Q: The target is an ankyrin repeat protein from Meloidogyne incognita: MDIFMASSIGNYALVEEYILNNNELVNYKNKKGWTPIMYSAQSGNMDVCKLLLDNGANPELTNDVGKNANDLAVYWGHPPFN

The starting design is a 63-residue minibinder: SELEEEFEELYDYLEEKAKEYDKGAYGYLKNFPGTYDTEAEAIEALKELKEYIEKKIEKAKNQ

Backbone model:
Amino acid sequence: MDIFMASSIGNYALVEEYILNNNELVNYKNKKGWTPIMYSAQSGNMDVCKLLLDNGANPELTNDVGKNANDLAVYWGHPPFN
Amino acid sequence: SELEEEFEELYDYLEEKAKEYDKGAYGYLKNFPGTYDTEAEAIEALKELKEYIEKKIEKAKNQ
């Protein structure tokens, strides 16, 4: 289970483990331009969002359709975070 | 192809179950990443998600 899937389903411990092993993952973009915090924001997993932010996640990065993490949170019916 | 059919059947099953049981898994499927190089790798990723979702379903049935 990669960091993107773990972020989307809210597996805090696995996301934390990935970041501890390679902090560069915190802002990695997959083939759709999604970062881990975009998935956690879309799902409303605010504990994972905070974990990612505390480790240097940039919530202003945009995916291939121009949406950032806050845009995705709102689009999927969650309050904006930050 | 047979792999394409396996992927589609697995994806459709998981999307239906995730919609009912786990919104985080559902959102992942709706924005399924292209982080894999082959359909076999994509199917393996979906099988990992299947194990997760089926544990959620079993837990819900036992309540």

Where do they meet?

A: The target's helices present Phe4, Met5, Ile9, Tyr39 and Trp76 among polar Ser8, Gln42 and Ser43, and its loops add Met1, Lys31, Lys32 and Trp34. The binder covers this site with helix 2, helix 3 and the loop between them. Every structure and binding verdict here comes from computation rather than experiment. Each step modifies the parent sequence, the best binder so far.

Q: In the binder's loop, Pro33 rests on target Asn30, while Gly34 and Tyr36 graze target Lys31. Give me a call on P33A+G34A+Y36S: keep, cut, or indifferent?

A: Indifferent; predicted binding is flat, so the parent stays. Ala33 lies against target Lys32, and Ser36 makes a backbone hydrogen bond with target Lys31, perhaps an even trade.

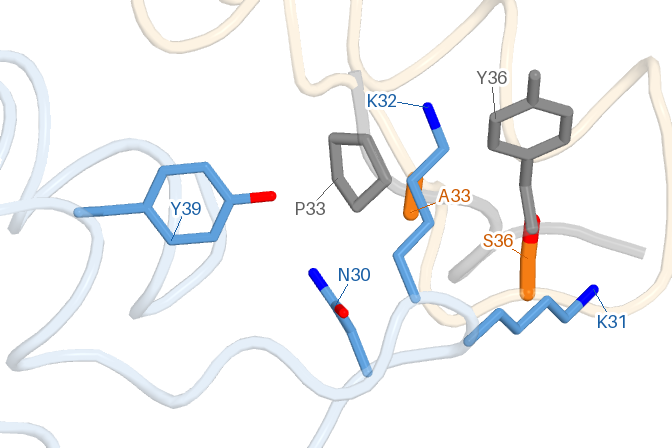
P33A and Y36S near target Asn30, Lys31 and Lys32, with old side chains gray, new ones orange and target residues blue. The close-ups each come from a single predicted structure, whose polar contacts are dashed; the description keeps to bonds found in a majority of the models.

Q: Binder Ala45, in helix 3, just reaches target Met5. Is binding diminished in the A45M variant?

A: No; it is predicted to be enhanced, and A45M joins the parent sequence. Met45 only brushes target Asp2 and Met5, but binder Glu48 now leans on target Met1, and binder Asn31 and Thr35 engage target Lys32. The benefit may be indirect.

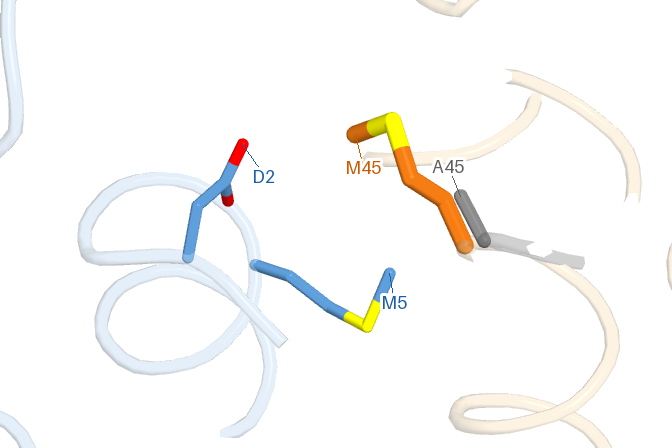
A45M beside target Asp2 and Met5.

Q: Binder Gly27, in helix 2, has a backbone hydrogen bond with target Gln42, and loop residue Tyr36 skims target Lys31. Any binding penalty from G27E+Y36Q?

A: None predicted, and no bonus either. Glu27 keeps the bond and packs against target Gln42 and Trp76, while Gln36 stays peripheral. Binder Tyr26 leaves that tryptophan, possibly cancelling the gain.

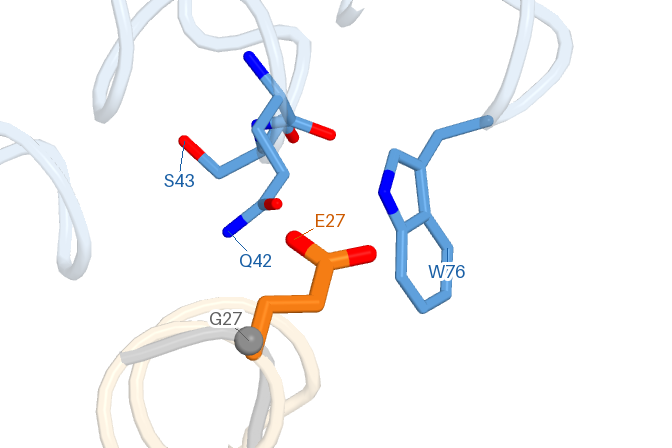
G27E with target Gln42, Ser43 and Trp76.

Q: In binder helix 2, Tyr26 touches target Trp76, and Tyr28 nestles among target Phe4, Met5, Ser8 and Tyr39. Your call on Y26E+Y28R?

A: Cut; predicted binding worsens sharply, and no reliable bound arrangement emerges. Putting a charge in Tyr28's largely hydrophobic niche is a likely cause, though neither substitution is isolated.

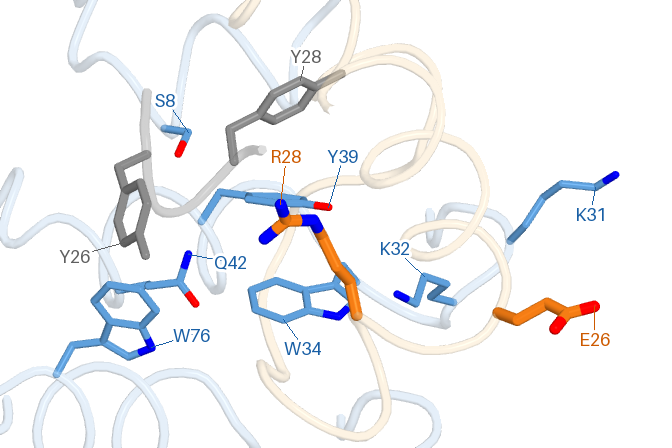
Y26E+Y28R laid onto the parent's pose, near target Ser8, Tyr39 and Trp76.

Q: Gly34, in the binder's loop, lightly touches target Lys31 and Lys32. Does G34D diminish binding?

A: Yes, diminished in the prediction. Asp34 forms no salt bridge with either lysine, and binder Asn31, Pro33 and Thr35 lose their hold on target Lys32 as other contacts form. Aspartate may favor a less suitable loop shape.

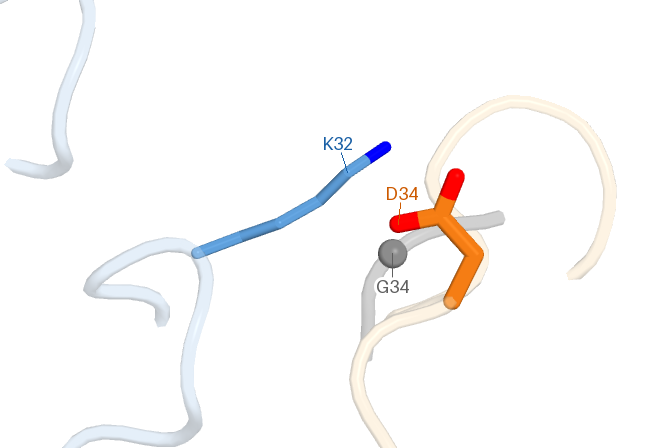
G34D beside target Lys32.

Q: Binder Gly24, in helix 2, makes a backbone hydrogen bond with target Ser8, and loop residue Asp37 forms a salt bridge with target Lys31. Any penalty from G24E+D37E?

A: Yes, a large predicted penalty, with no dependable placement of the binder. Glutamate at 24 may bury a charge, or the longer acid at 37 may miss its partner.

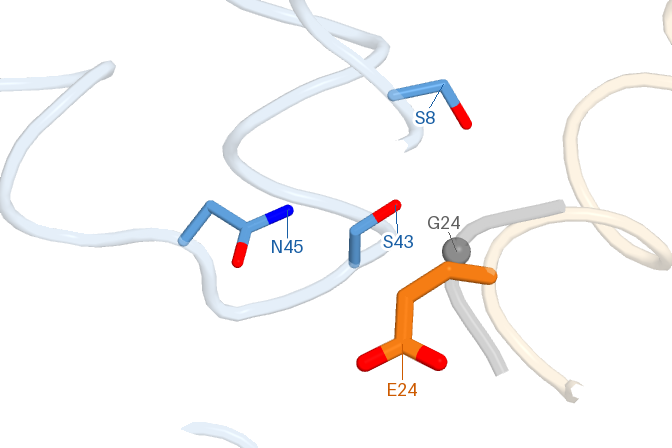
G24E near target Ser8, Ser43 and Asn45.

Q: Binder Gly34 borders those two target lysines, while Glu39, in helix 3, has no lasting target contact. Keep, cut, or indifferent on G34D+E39L?

A: Cut; modelled binding worsens. Leu39 finds no partner, and binder Asn31 and Pro33 again lose their backbone bonds with target Lys32. The resemblance to G34D alone points to the aspartate.

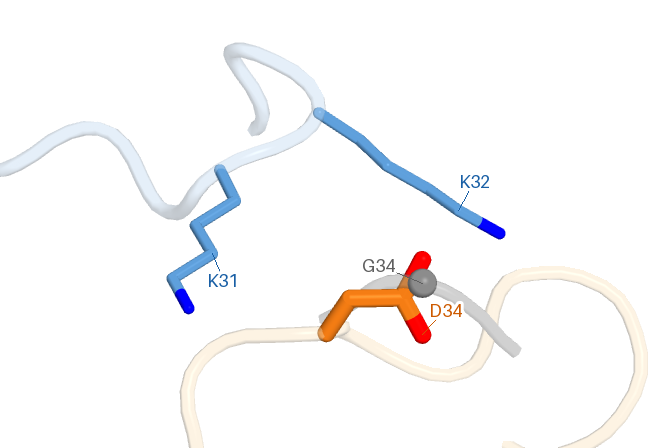
G34D with target Lys31 and Lys32.

Q: Binder Gly27 bonds with target Gln42, and Glu48, in helix 3, lies against target Met1 and hydrogen-bonds to its backbone. Is binding diminished with G27L+E48D?

A: No; computed binding is enhanced, and both substitutions carry forward. Leu27 covers target Gln42 and Trp76 as binder Tyr26 leaves the ring, and Asp48 preserves the grip on target Met1. Leucine against tryptophan is a plausible hydrophobic gain, but the credit belongs to the pair.

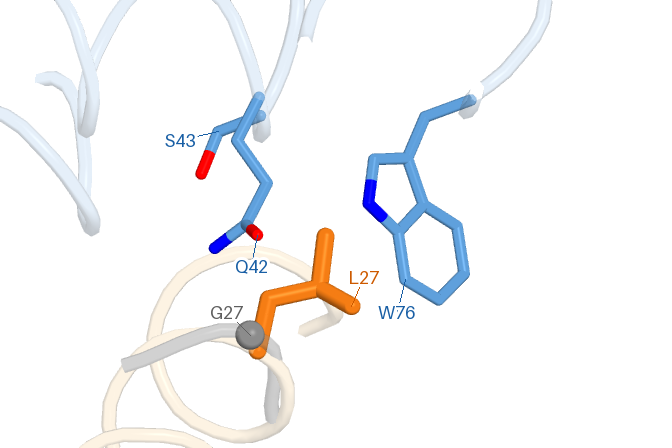
G27L with target Gln42, Ser43 and Trp76.

Q: Binder Gly24 has its bond with target Ser8, and loop residue Thr38 has no steady partner on the target. Any penalty from G24A+T38S?

A: Yes, a heavy one is predicted. Ala24 retains the bond and Ser38 stays off the target, yet binder Asn31, Pro33 and Thr35 lose contacts with target Lys32. The loop seems to shift, though this step cannot say which substitution is responsible.

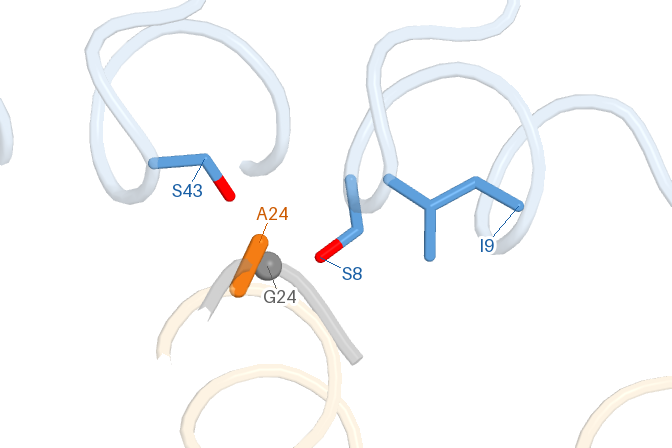
G24A near target Ser8, Ile9 and Ser43.

Q: Binder Asn31, in helix 2, rests on target Trp34 and hydrogen-bonds with target Lys32 and Tyr39. In the binder's loop, Thr35 touches target Lys32 and Asp37 pairs with target Lys31. Your call on N31S+T35E+D37E?

A: Cut; expected binding falls steeply. Ser31 keeps only the tryptophan contact, Glu35 moves to target Lys31, and Glu37 disengages. Losing the salt bridge may matter, but the three effects are entangled.

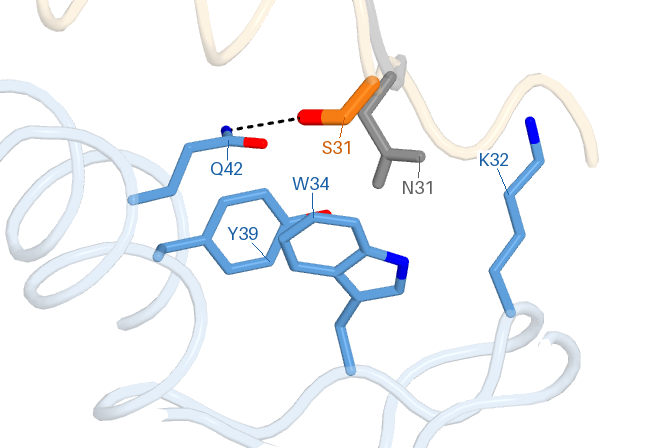
N31S among target Lys32, Trp34, Tyr39 and Gln42.

Q: Back to binder Gly24 and its bond with target Ser8: does G24A alone diminish binding?

A: No, predicted binding is about the same, and the parent stands. The bond persists, so a methyl group apparently fits. That implicates T38S, alone or in combination, in the earlier G24A+T38S loss.

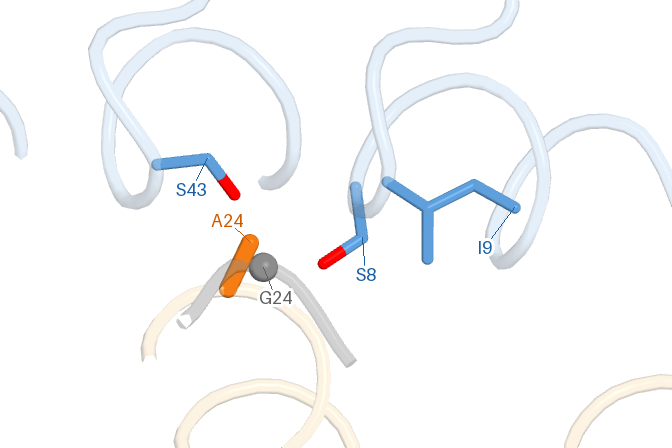
G24A beside target Ser8, Ile9 and Ser43.

Q: Binder Leu27 sits against target Gln42 and Trp76, and binder Pro33 has a backbone bond with target Lys32. Any penalty from L27Q+P33A?

A: None, and no bonus, in the prediction. Gln27 trades target Trp76 for a hydrogen bond to target Ser43, Ala33 keeps the backbone bond, and binder Glu41 gains a salt bridge with target Lys31. Polar contacts may offset the lost packing.

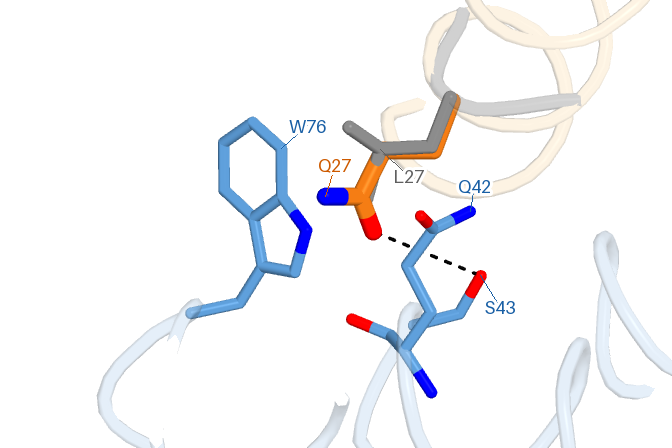
L27Q with target Gln42, Ser43 and Trp76.

Q: Binder Lys23, in helix 2, grazes target Trp76 and His78. Binder Asn31 engages target Lys32, Trp34 and Tyr39, and binder Asp48 holds target Met1. Keep, cut, or indifferent on K23L+N31S+D48N?

A: Indifferent; modelled binding is flat. Leu23 brushes target Ser43, while Ser31 and Asn48 keep their packing but drop hydrogen bonds to target Tyr39 and Met1, respectively. Those bonds look dispensable here.

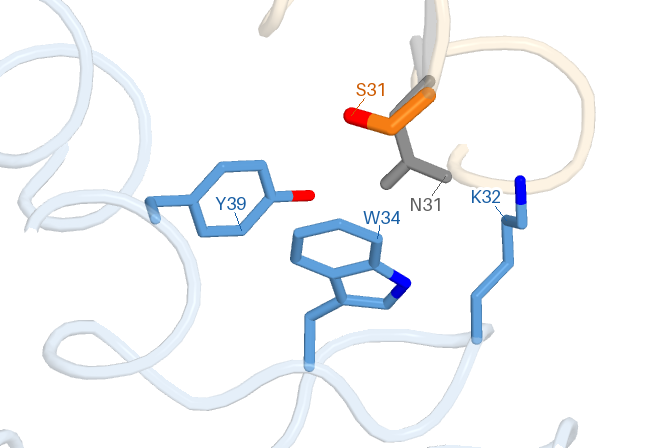
N31S near target Lys32, Trp34 and Tyr39.

Q: The parent still has Leu27 against target Gln42 and Trp76. Is binding diminished in the L27R variant?

A: Yes, greatly diminished, by prediction. Arg27 gives up that packing to hydrogen-bond with target Asn45 and the backbone of target Ser43, and binder Asn31 loses its bond with target Lys32. Since glutamine is tolerated, arginine's length or positive charge is a likelier culprit than polarity.

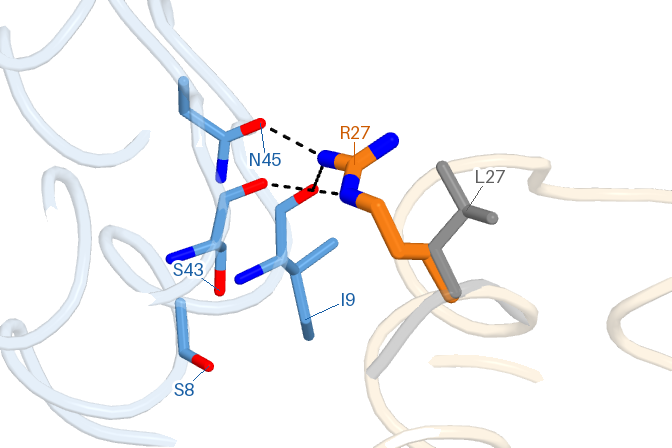
L27R near target Ser43 and Asn45, with the old binder laid onto the new pose.

Q: Binder Lys17, in helix 1, and Lys30, in helix 2, have no steady target contact in this parent, while Gly24 bonds with target Ser8. Any penalty from K17E+G24A+K30L?

A: None; it's a predicted bonus, and all three enter the parent sequence. Glu17 stays off the target, Ala24 keeps its bond, Leu30 just reaches target Trp76, and binder Tyr28 slips off target Phe4. These contacts hardly explain the gain. G24A alone is neutral, so replacing the lysines may contribute.

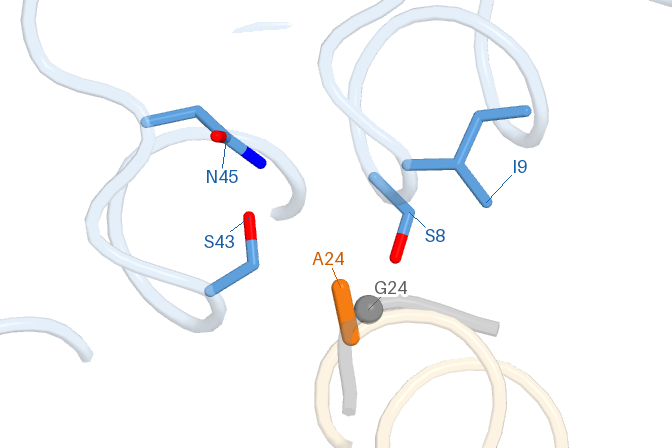
G24A with target Ser8, Ile9, Ser43 and Asn45.

Q: Binder Ala24 now carries the bond with target Ser8. What's the call on A24P?

A: Indifferent; computed binding is level, so alanine stays. Pro24 keeps the bond and adds packing against target Ser43, suggesting room for a compact, uncharged side chain but little reward for it.

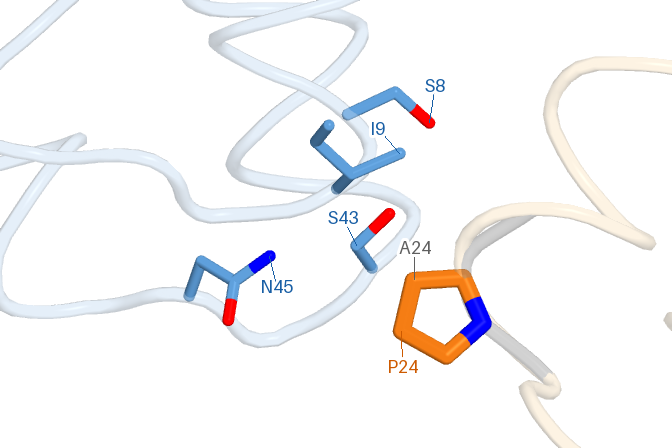
A24P with target Ser8, Ile9, Ser43 and Asn45.

Q: Binder Tyr28 contacts target Met5, Ser8 and Tyr39, and binder Leu49, in helix 3, shares that methionine. Does Y28F+L49Y diminish binding?

A: Yes, predicted binding drops severely. Yet Phe28 keeps its neighbors and adds target Phe4, while Tyr49 adds target Ile9, so the contacts don't explain it. The missing hydroxyl at 28 or extra bulk at 49 could be responsible.

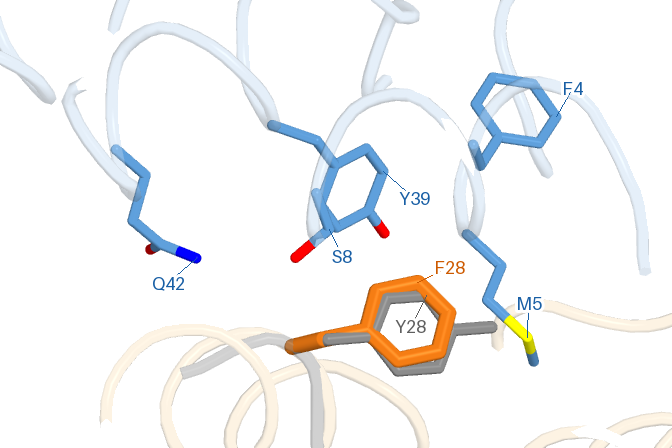
Y28F among target Phe4, Met5, Ser8 and Tyr39.

Q: In the binder's loop, Pro33 bonds with target Lys32, and Gly34 skims both target lysines. Any penalty from P33A+G34L?

A: Yes, a large one is expected. Leu34 presses on target Lys32, but Ala33 disengages and binder Asn31 loses target Lys32, Trp34 and Gln42. Alanines at 33 and 34 are tolerated in an earlier parent, so leucine's bulk probably displaces the loop.

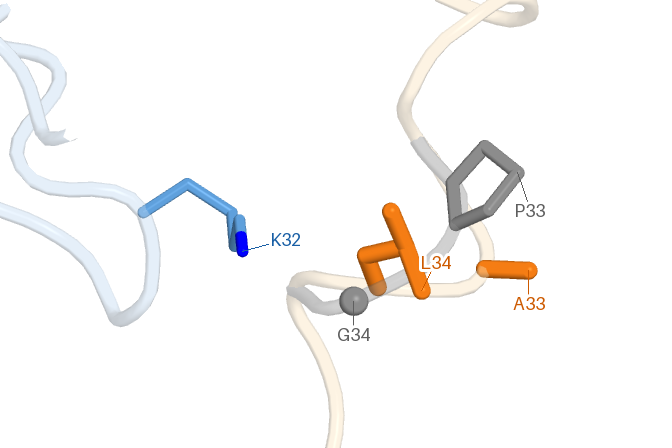
P33A+G34L beside target Lys32.

Q: Which design is best overall?

A: The one carrying K17E+G24A+G27L+K30L+A45M+E48D, predicted to bind far better than the start, with a confidently modelled interface: SELEEEFEELYDYLEEEAKEYDKAAYLYLLNFPGTYDTEAEAIEMLKDLKEYIEKKIEKAKNQ

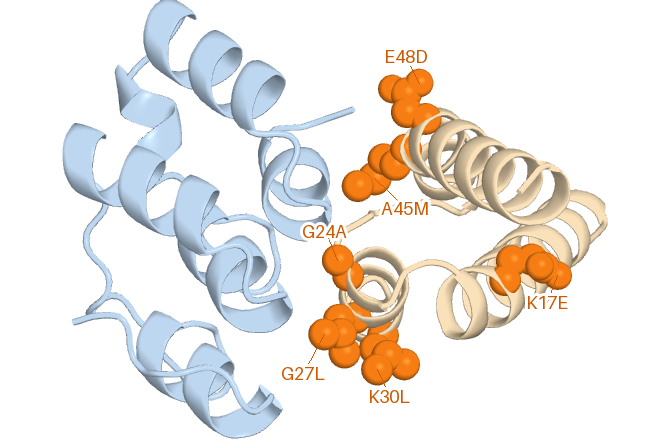
The final complex, with the target pale blue, the binder pale orange and side chains that differ from the start as orange spheres.

Q: What does this target want from a binder?

A: The predictions favor a largely hydrophobic center: binder Tyr28 against target Met5, Ser8 and Tyr39, binder Leu49 on target Met5, and binder Tyr52 on target Ile9. Around it, they favor leucine at 27 against target Gln42 and Trp76, with glutamine tolerated, and a compact, uncharged residue at 24 bonding with target Ser8. Methionine at 45 is the only substitution shown to help alone.

At the edges, they favor binder Asp48 on target Met1, a small polar residue at 31 on target Trp34, and a loop that holds target Lys32 while binder Asp37 pairs with target Lys31.

They disfavor arginine at 27 and aspartate at 34. G34L, T38S, G24E, D37E, T35E, Y26E+Y28R and Y28F+L49Y also deserve caution, although their predicted losses all come from combined substitutions.